# Mutations in a minibinder against Methylobacterium thymidine phosphorylase

The target was thymidine phosphorylase from Methylobacterium.

Target sequence: MTTISVQQFCNHAVSAGTISDEDLLVLKREVLPDGLMSREDADLLIALERAVIGSDAFADFLVASVVDFAVWGSRPTGYIDRDVAAWLAASLSGRDGPSAVGARIAMEVVREAESSAESLVAFALEANRRVRDTAQAPRMTFALAA

Starting binder sequence: DDEEEIYLILFSVLLHAHNGFREAKFSGKSSKEEVNRLRNKFRYNLKLFKHYFPDEIDVDVDKLSDDEMFELYDKLREKMIEKYFNA

All structures were predicted, and each effect rested on a computed assessment of the interface, not on measurement.

## Helix 1 and Lys41 of the binder

Step 1 put serine in place of Asp2, and predicted binding was essentially unchanged. The aspartate, at the start of helix 1, had only grazed target Arg129, so its replacement by a serine with no stable contact apparently cost little. The starting design remained the current lead.

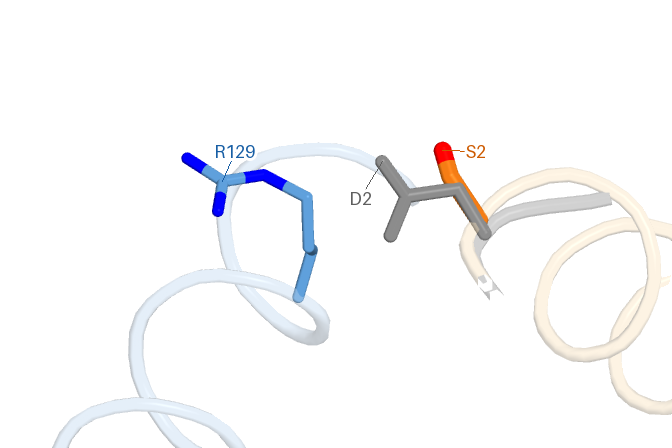
Serine in place of Asp2 near target Arg129, with the old side chain gray, the new one orange and target residues blue. Here and below, any dashes link polar atoms that lie close in one sampled model; some don't hold up in repeat predictions, and the text doesn't count them.

Valine in place of Ile9, in step 2, had a neutral predicted effect and was not kept. Although shorter by one carbon, valine rested against target Met107 and Leu125 as isoleucine had, preserving this hydrophobic contact of helix 1.

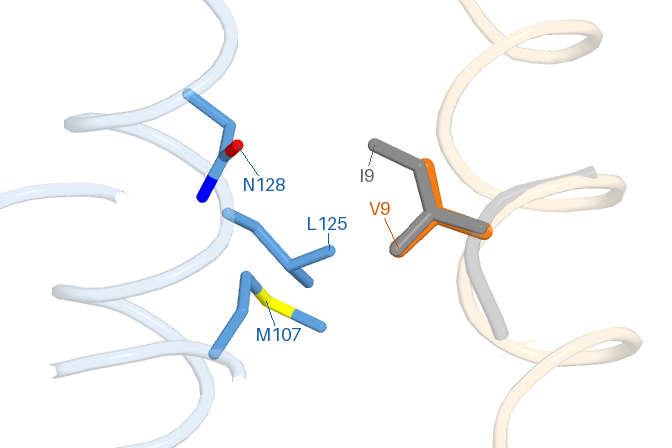
Valine in place of Ile9, with target Met107, Leu125 and Asn128.

Step 3 introduced glutamate in place of Lys41, which gave a large predicted loss and was dropped. From helix 2, the lysine had hydrogen-bonded to the backbone of target Arg111 and lain against target Glu114. The variant could not be placed reliably, but glutamate cannot donate that bond and would probably repel Glu114.

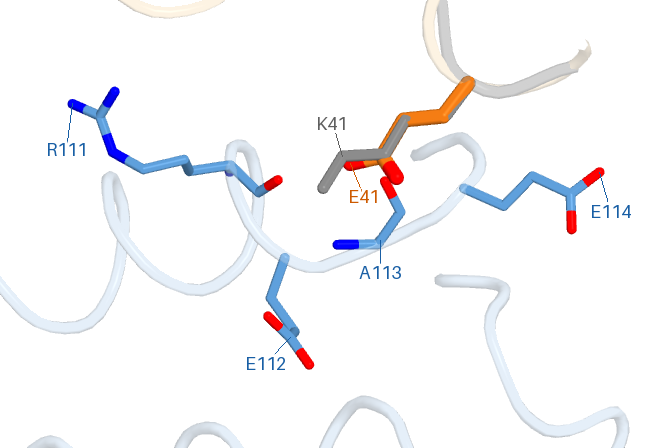
Glutamate in place of Lys41, overlaid on the earlier pose beside target Arg111 to Glu114.

With lysine in place of Asp2, the step 4 variant was predicted to bind more weakly and was set aside. The lysine met target Arg129 more fully than aspartate had, while binder His51 lost its packing against target Glu118. Bringing two positive side chains together may have been unfavorable.

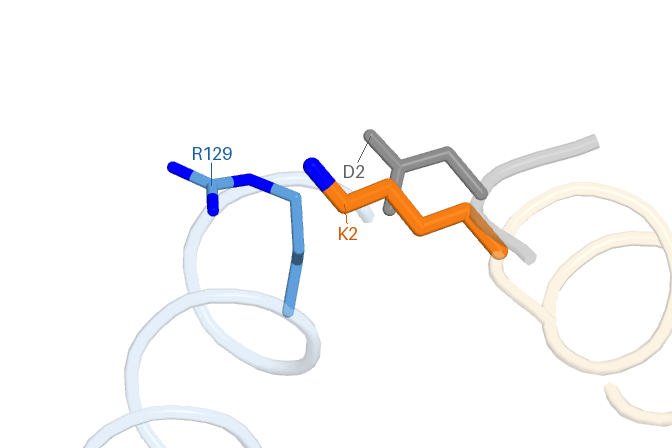
Lysine in place of Asp2, next to target Arg129.

In step 5, aspartate in place of Ile6 was predicted to boost binding. Like isoleucine, it lay against target Leu125, but it also formed a salt bridge with target Arg129. This charge pairing plausibly explained the gain, which came even though binder His51 again lost its packing against target Glu118. The variant became the current lead.

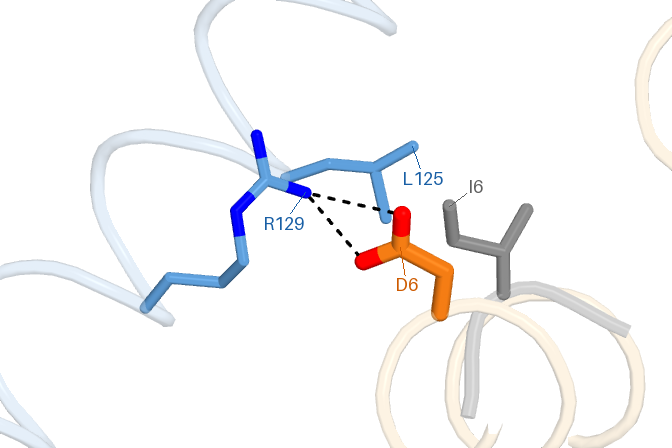
Aspartate in place of Ile6, with target Leu125 and Arg129.

Step 6 placed aspartate in place of Glu5, with no appreciable predicted effect. Glutamate had both packed against target Arg132 and paired with its charge. The shorter aspartate kept the salt bridge and added another to target Arg139 but gave up the packing, perhaps an even trade. The current lead retained Glu5.

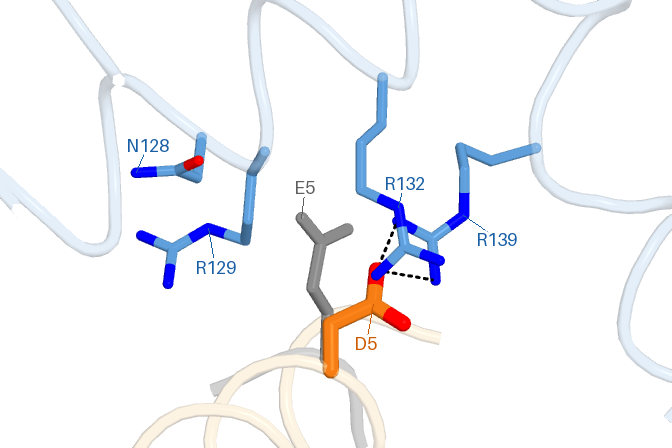
Aspartate in place of Glu5, with target Asn128, Arg129, Arg132 and Arg139.

## The acidic end of helix 1 and the face of helix 2

Step 7 combined histidine in place of Asp6, lysine in place of Arg37 and tyrosine in place of Leu48. The predicted effect was strongly negative, and none was kept. Asp6 had paired with target Arg129, while Arg37 and Leu48 on helix 2 had contacted target Trp72 and Val121, respectively. No dependable pose emerged, and the loss could not be assigned to one mutation.

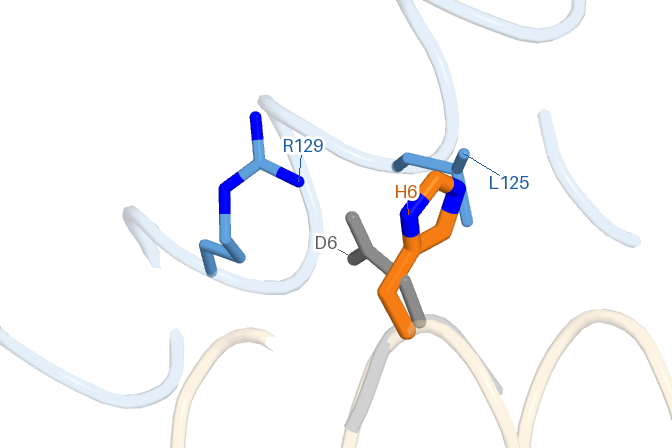
Histidine in place of Asp6, overlaid on the earlier pose near target Leu125 and Arg129.

Leucine in place of Asp2, tyrosine in place of Glu5 and glutamate in place of Arg37 were together expected to hurt greatly in step 8, leaving the current lead unchanged. The set removed acids beside target Arg129 and Arg132 and reversed the charge next to target Trp72. Poorer charge matching was a possible cause, although the binder's placement was too uncertain to show it.

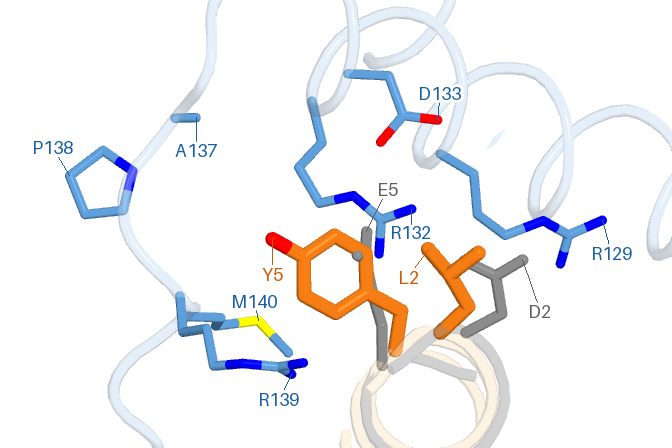
Tyrosine in place of Glu5 and leucine in place of Asp2, overlaid on the earlier pose near target Arg129, Arg132 and Asp133.

Step 9 brought aspartate in place of Glu5, glutamate in place of Leu15 and serine in place of Lys79, for a predicted gain. Asp5 preserved both the packing and the salt bridge with target Arg132. Binder positions 15 (helix 1) and 79 (helix 3) had no lasting target contact before or after, and Asp5 alone had been neutral, so the contacts did not explain the gain. All three mutations entered the current lead.

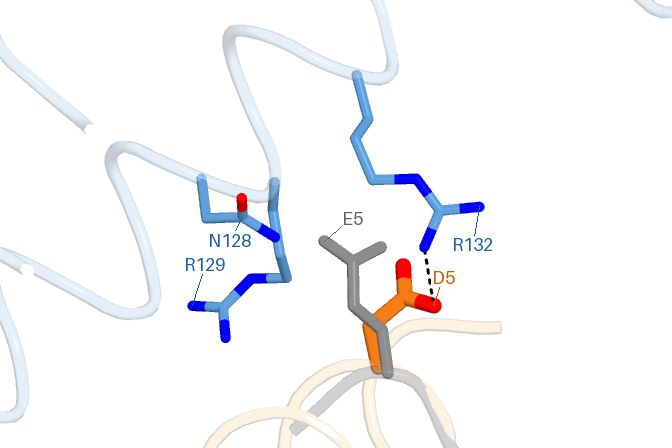
Aspartate in place of Glu5, with target Asn128, Arg129 and Arg132.

In step 10, glutamine in place of Asp6, leucine in place of Arg37 and tyrosine in place of Asn40 were predicted to diminish binding sharply and were discarded. Gln6 stayed against target Leu125 but lacked the salt bridge to Arg129. Leu37 contacted target Glu114 instead of Trp72, and Tyr40 exchanged a hydrogen bond to target Glu114 for packing against Ser115. Binder Asp2 also neared the like charge of target Asp133. These changes apparently outweighed a new hydrogen bond from binder Lys41 to the backbone of target Glu112.

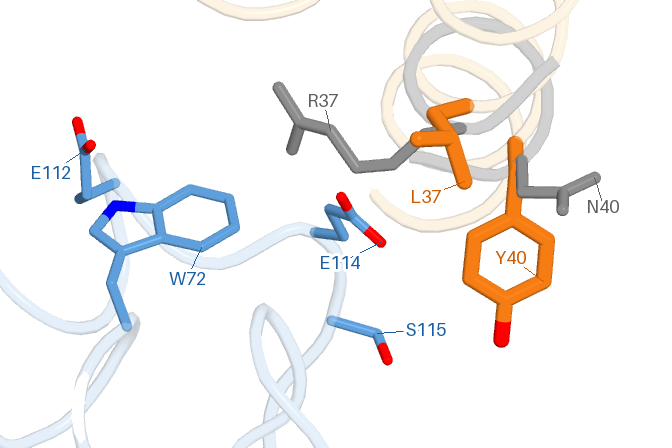
Tyrosine in place of Asn40 and leucine in place of Arg37, with target Trp72, Glu112, Glu114 and Ser115.

Step 11 paired serine in place of Asp6 with glutamate in place of Leu10. A large predicted loss followed, and neither was retained. Both original residues had rested on target Leu125. The variant had no trustworthy pose, but it presumably forfeited the salt bridge to target Arg129 while setting a charge against a nonpolar surface.

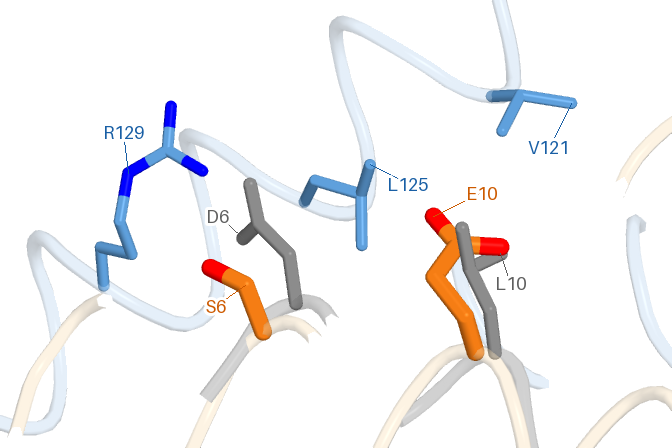
Glutamate in place of Leu10 and serine in place of Asp6, overlaid on the earlier pose near target Val121, Leu125 and Arg129.

## Contacts around target Arg111, the adjoining loop and Leu125

The step 12 variant carried glutamate in place of Ser12, phenylalanine in place of Arg37 and glutamate in place of Lys41. It was predicted to bind far more weakly and was not adopted. Ser12 and Lys41 had both hydrogen-bonded to target Arg111, and Arg37 had lain against target Trp72. The new contacts were unresolved, but Glu41 alone had caused a large predicted loss in step 3 and might have sufficed here.

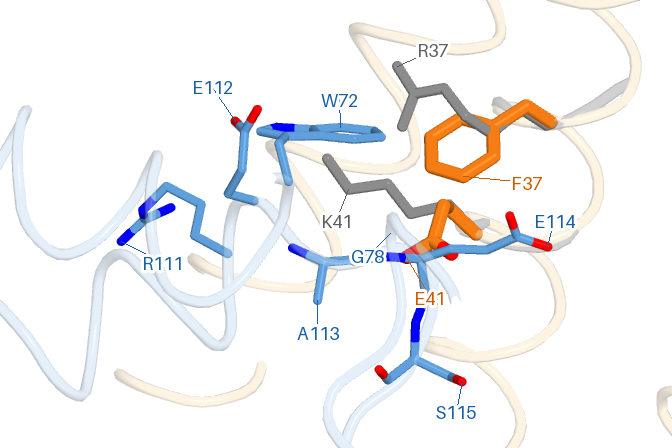
Glutamate in place of Lys41 and phenylalanine in place of Arg37, overlaid on the earlier pose near target Trp72 and Arg111 to Ser115.

Step 13 tested asparagine in place of Arg37, tyrosine in place of Asn40 and glutamine in place of Tyr44, and the predicted effect was negative. Asn37 left target Trp72 and only brushed Glu114. Tyr40 and Gln44 still met target Glu114 and Ser115, respectively, but the hydrogen bonds to Glu114 and the Ser116 backbone were gone. A looser hold on this target loop may have contributed, despite a new contact between binder Val13 and target Val110. The current lead stood.

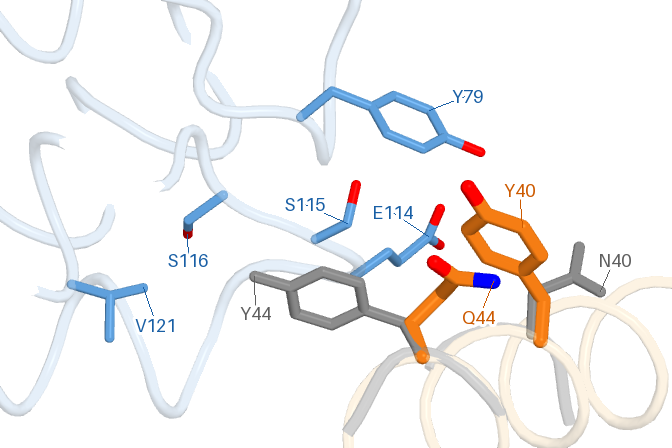
Glutamine in place of Tyr44 and tyrosine in place of Asn40, with target Tyr79, Glu114, Ser115 and Ser116.

Leucine in place of Arg37 and aspartate in place of Lys41 produced a large predicted loss in step 14 and were dropped. The original residues had engaged target Trp72 and the Arg111 backbone, respectively, and the variant could not be positioned with confidence. As in steps 3 and 12, an acid at binder position 41 seemed ill suited to the neighborhood of target Glu114, though Leu37 may have shared the cost.

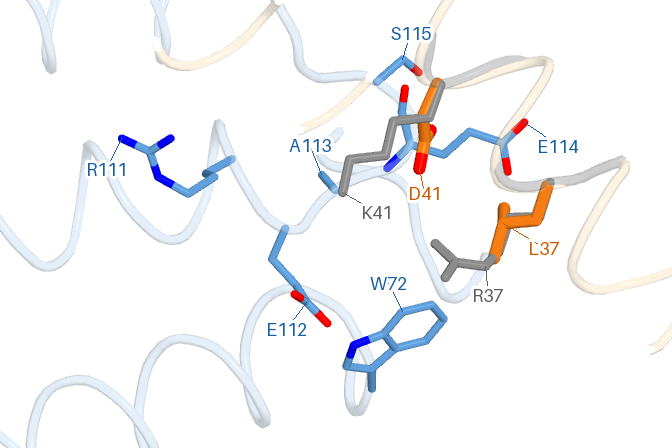
Aspartate in place of Lys41 and leucine in place of Arg37, overlaid on the earlier pose near target Trp72, Arg111 and Glu114.

Step 15, with isoleucine in place of Asp6 and lysine in place of Arg43, was expected to hurt binding and was not carried forward. Isoleucine kept the contact with target Leu125 but lost the salt bridge to Arg129, whereas binder position 43 made no persistent target contact with either side chain. Undoing step 5 was therefore the likelier cause.

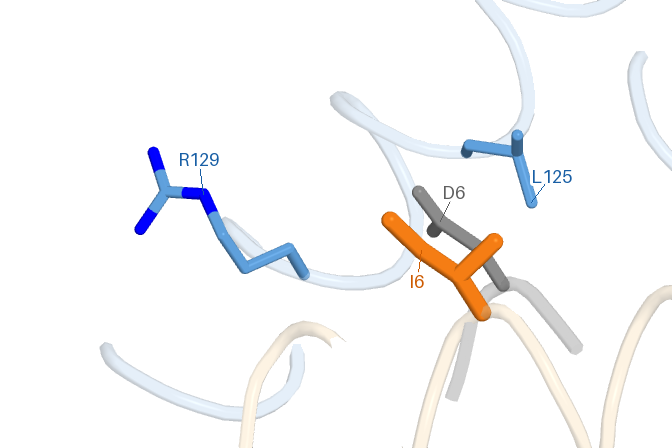
Isoleucine in place of Asp6, with target Leu125 and Arg129.

In step 16, glutamine in place of Val13, tyrosine in place of Arg37 and arginine in place of Lys41 were predicted to diminish binding greatly, so the current lead remained. Val13 had lightly touched target Met107, Val110 and Arg111, where a longer polar residue might fit poorly. The other mutations altered the partners of target Trp72 and the Arg111 backbone. No reliable pose was obtained, and keeping a positive charge at binder position 41 did not protect this combination.

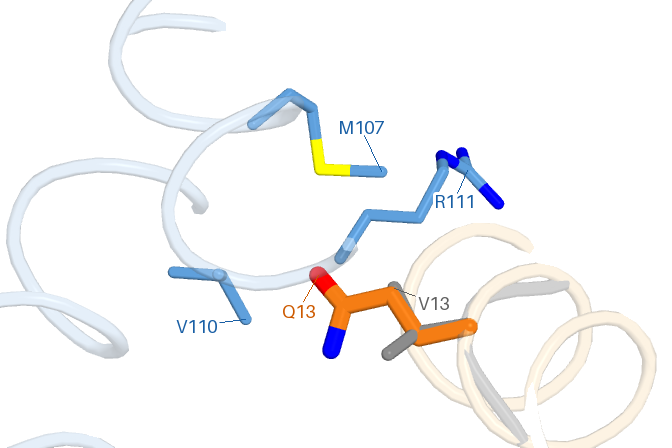
Glutamine in place of Val13, overlaid on the earlier pose near target Met107, Val110 and Arg111.

## The target's hydrophobic patch and Glu114 loop

Step 17 joined tryptophan in place of Asp5, valine in place of Tyr44 and phenylalanine in place of Tyr52. The predicted loss was large, and the set was rejected. Trp5 lay against target Arg129 and Arg132 without a salt bridge, and Val44 lost the hydrogen bond to the backbone of target Ser116. Phe52 preserved the packing against target Val121 and Leu125. Despite some new contacts elsewhere, binder Arg37 and Asn40 disengaged from target Trp72 and Glu114, suggesting that helix 2 had shifted.

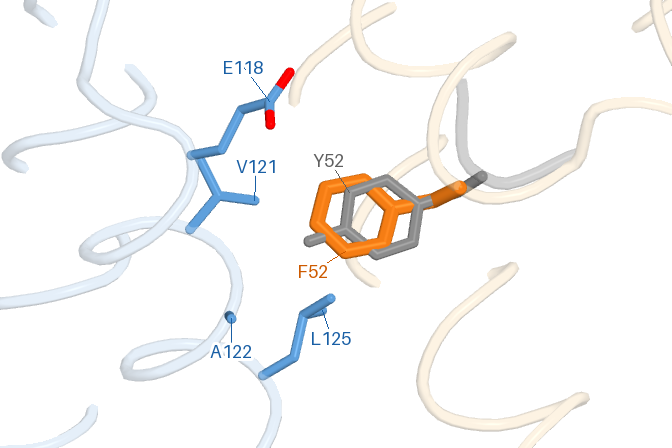
Phenylalanine in place of Tyr52, with target Glu118, Val121, Ala122 and Leu125.

With tyrosine in place of Ile9 and arginine in place of Asn40, the step 18 variant was predicted to bind more tightly and became the current lead. Tyr9 kept isoleucine's contacts with target Met107, Leu125 and Asn128, extended to Val110 and Ala124, and hydrogen-bonded to the Met107 backbone. Arg40 replaced a hydrogen bond to target Glu114 with a salt bridge. Binder Asp5 gained a backbone hydrogen bond to target Asn128, while approaching the like charge of Asp133. Fuller packing and better charge pairing could both have contributed.

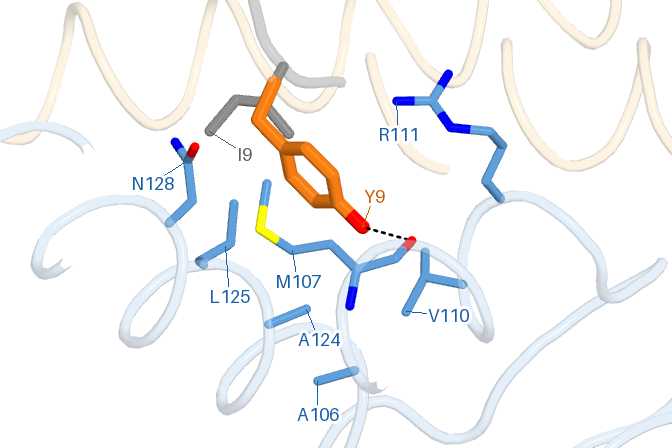
Tyrosine in place of Ile9, with target Met107, Val110, Ala124, Leu125 and Asn128.

Step 19 put asparagine in place of Arg40 and tryptophan in place of Tyr44, leaving predicted binding about the same, and neither was kept. Asn40 touched target Glu114 without a salt bridge, and Trp44 covered target Ser115 and Ser116 without the backbone hydrogen bond. Either those polar contacts mattered little here or the broader ring compensated for them.

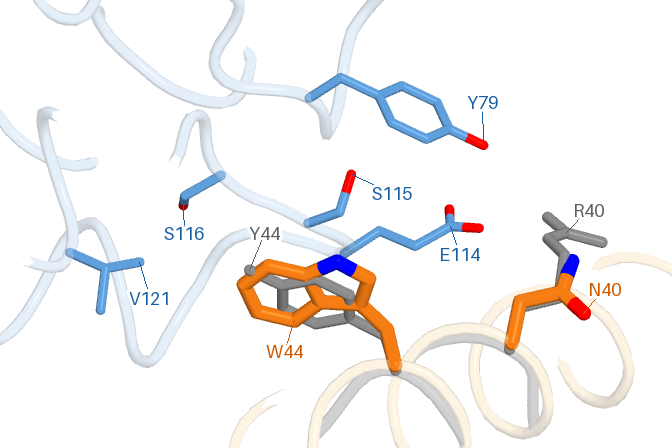
Tryptophan in place of Tyr44 and asparagine in place of Arg40, with target Tyr79, Glu114, Ser115 and Ser116.

## The interface as a whole

The best design was that of step 18, which was predicted to bind far more tightly than the starting binder. It carried Asp6 from step 5, Asp5, Glu15 and Ser79 from step 9, and Tyr9 and Arg40 from step 18.

Final binder sequence: DDEEDDYLYLFSVLEHAHNGFREAKFSGKSSKEEVNRLRRKFRYNLKLFKHYFPDEIDVDVDKLSDDEMFELYDKLRESMIEKYFNA

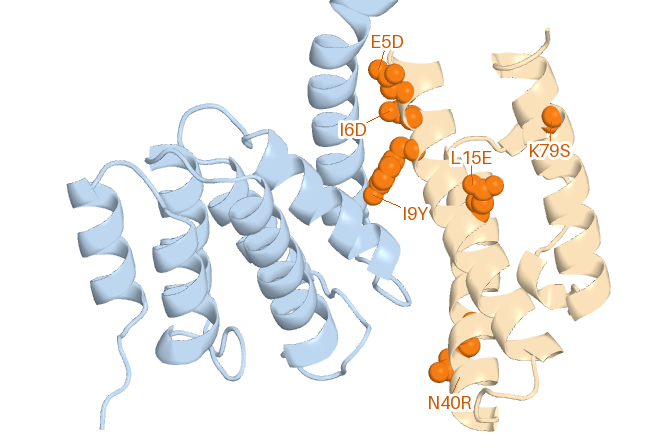
The final complex, with the target pale blue, the binder pale orange and side chains that differ from the start as orange spheres.

The predictions favored a binder with acids early in helix 1, a hydrophobic center and basic residues on helix 2. Aspartate at binder position 6, paired with target Arg129, was the only mutation to give a predicted gain by itself, and either acid served at position 5, opposite target Arg132. In the center, binder Tyr9, Leu10, Leu48 and Tyr52 covered the patch around target Met107, Val121 and Leu125, while binder Ser12, Val13 and His16 met target Arg111.

On helix 2, the favored arrangement had Arg37 against target Trp72, Lys41 bonded to the target's Arg111 backbone, arginine or asparagine at position 40 beside target Glu114, and an aromatic residue at position 44 over target Ser115. Support for Tyr9 and for binder positions 37, 40 and 44 came only from combined mutations.

The predictions most clearly disfavored an acid at binder position 41 and, less strongly, lysine at position 2. They also disfavored every combination that removed the acid at binder position 5 or 6, replaced Arg37, or put a charged or polar side chain at position 10 or 13.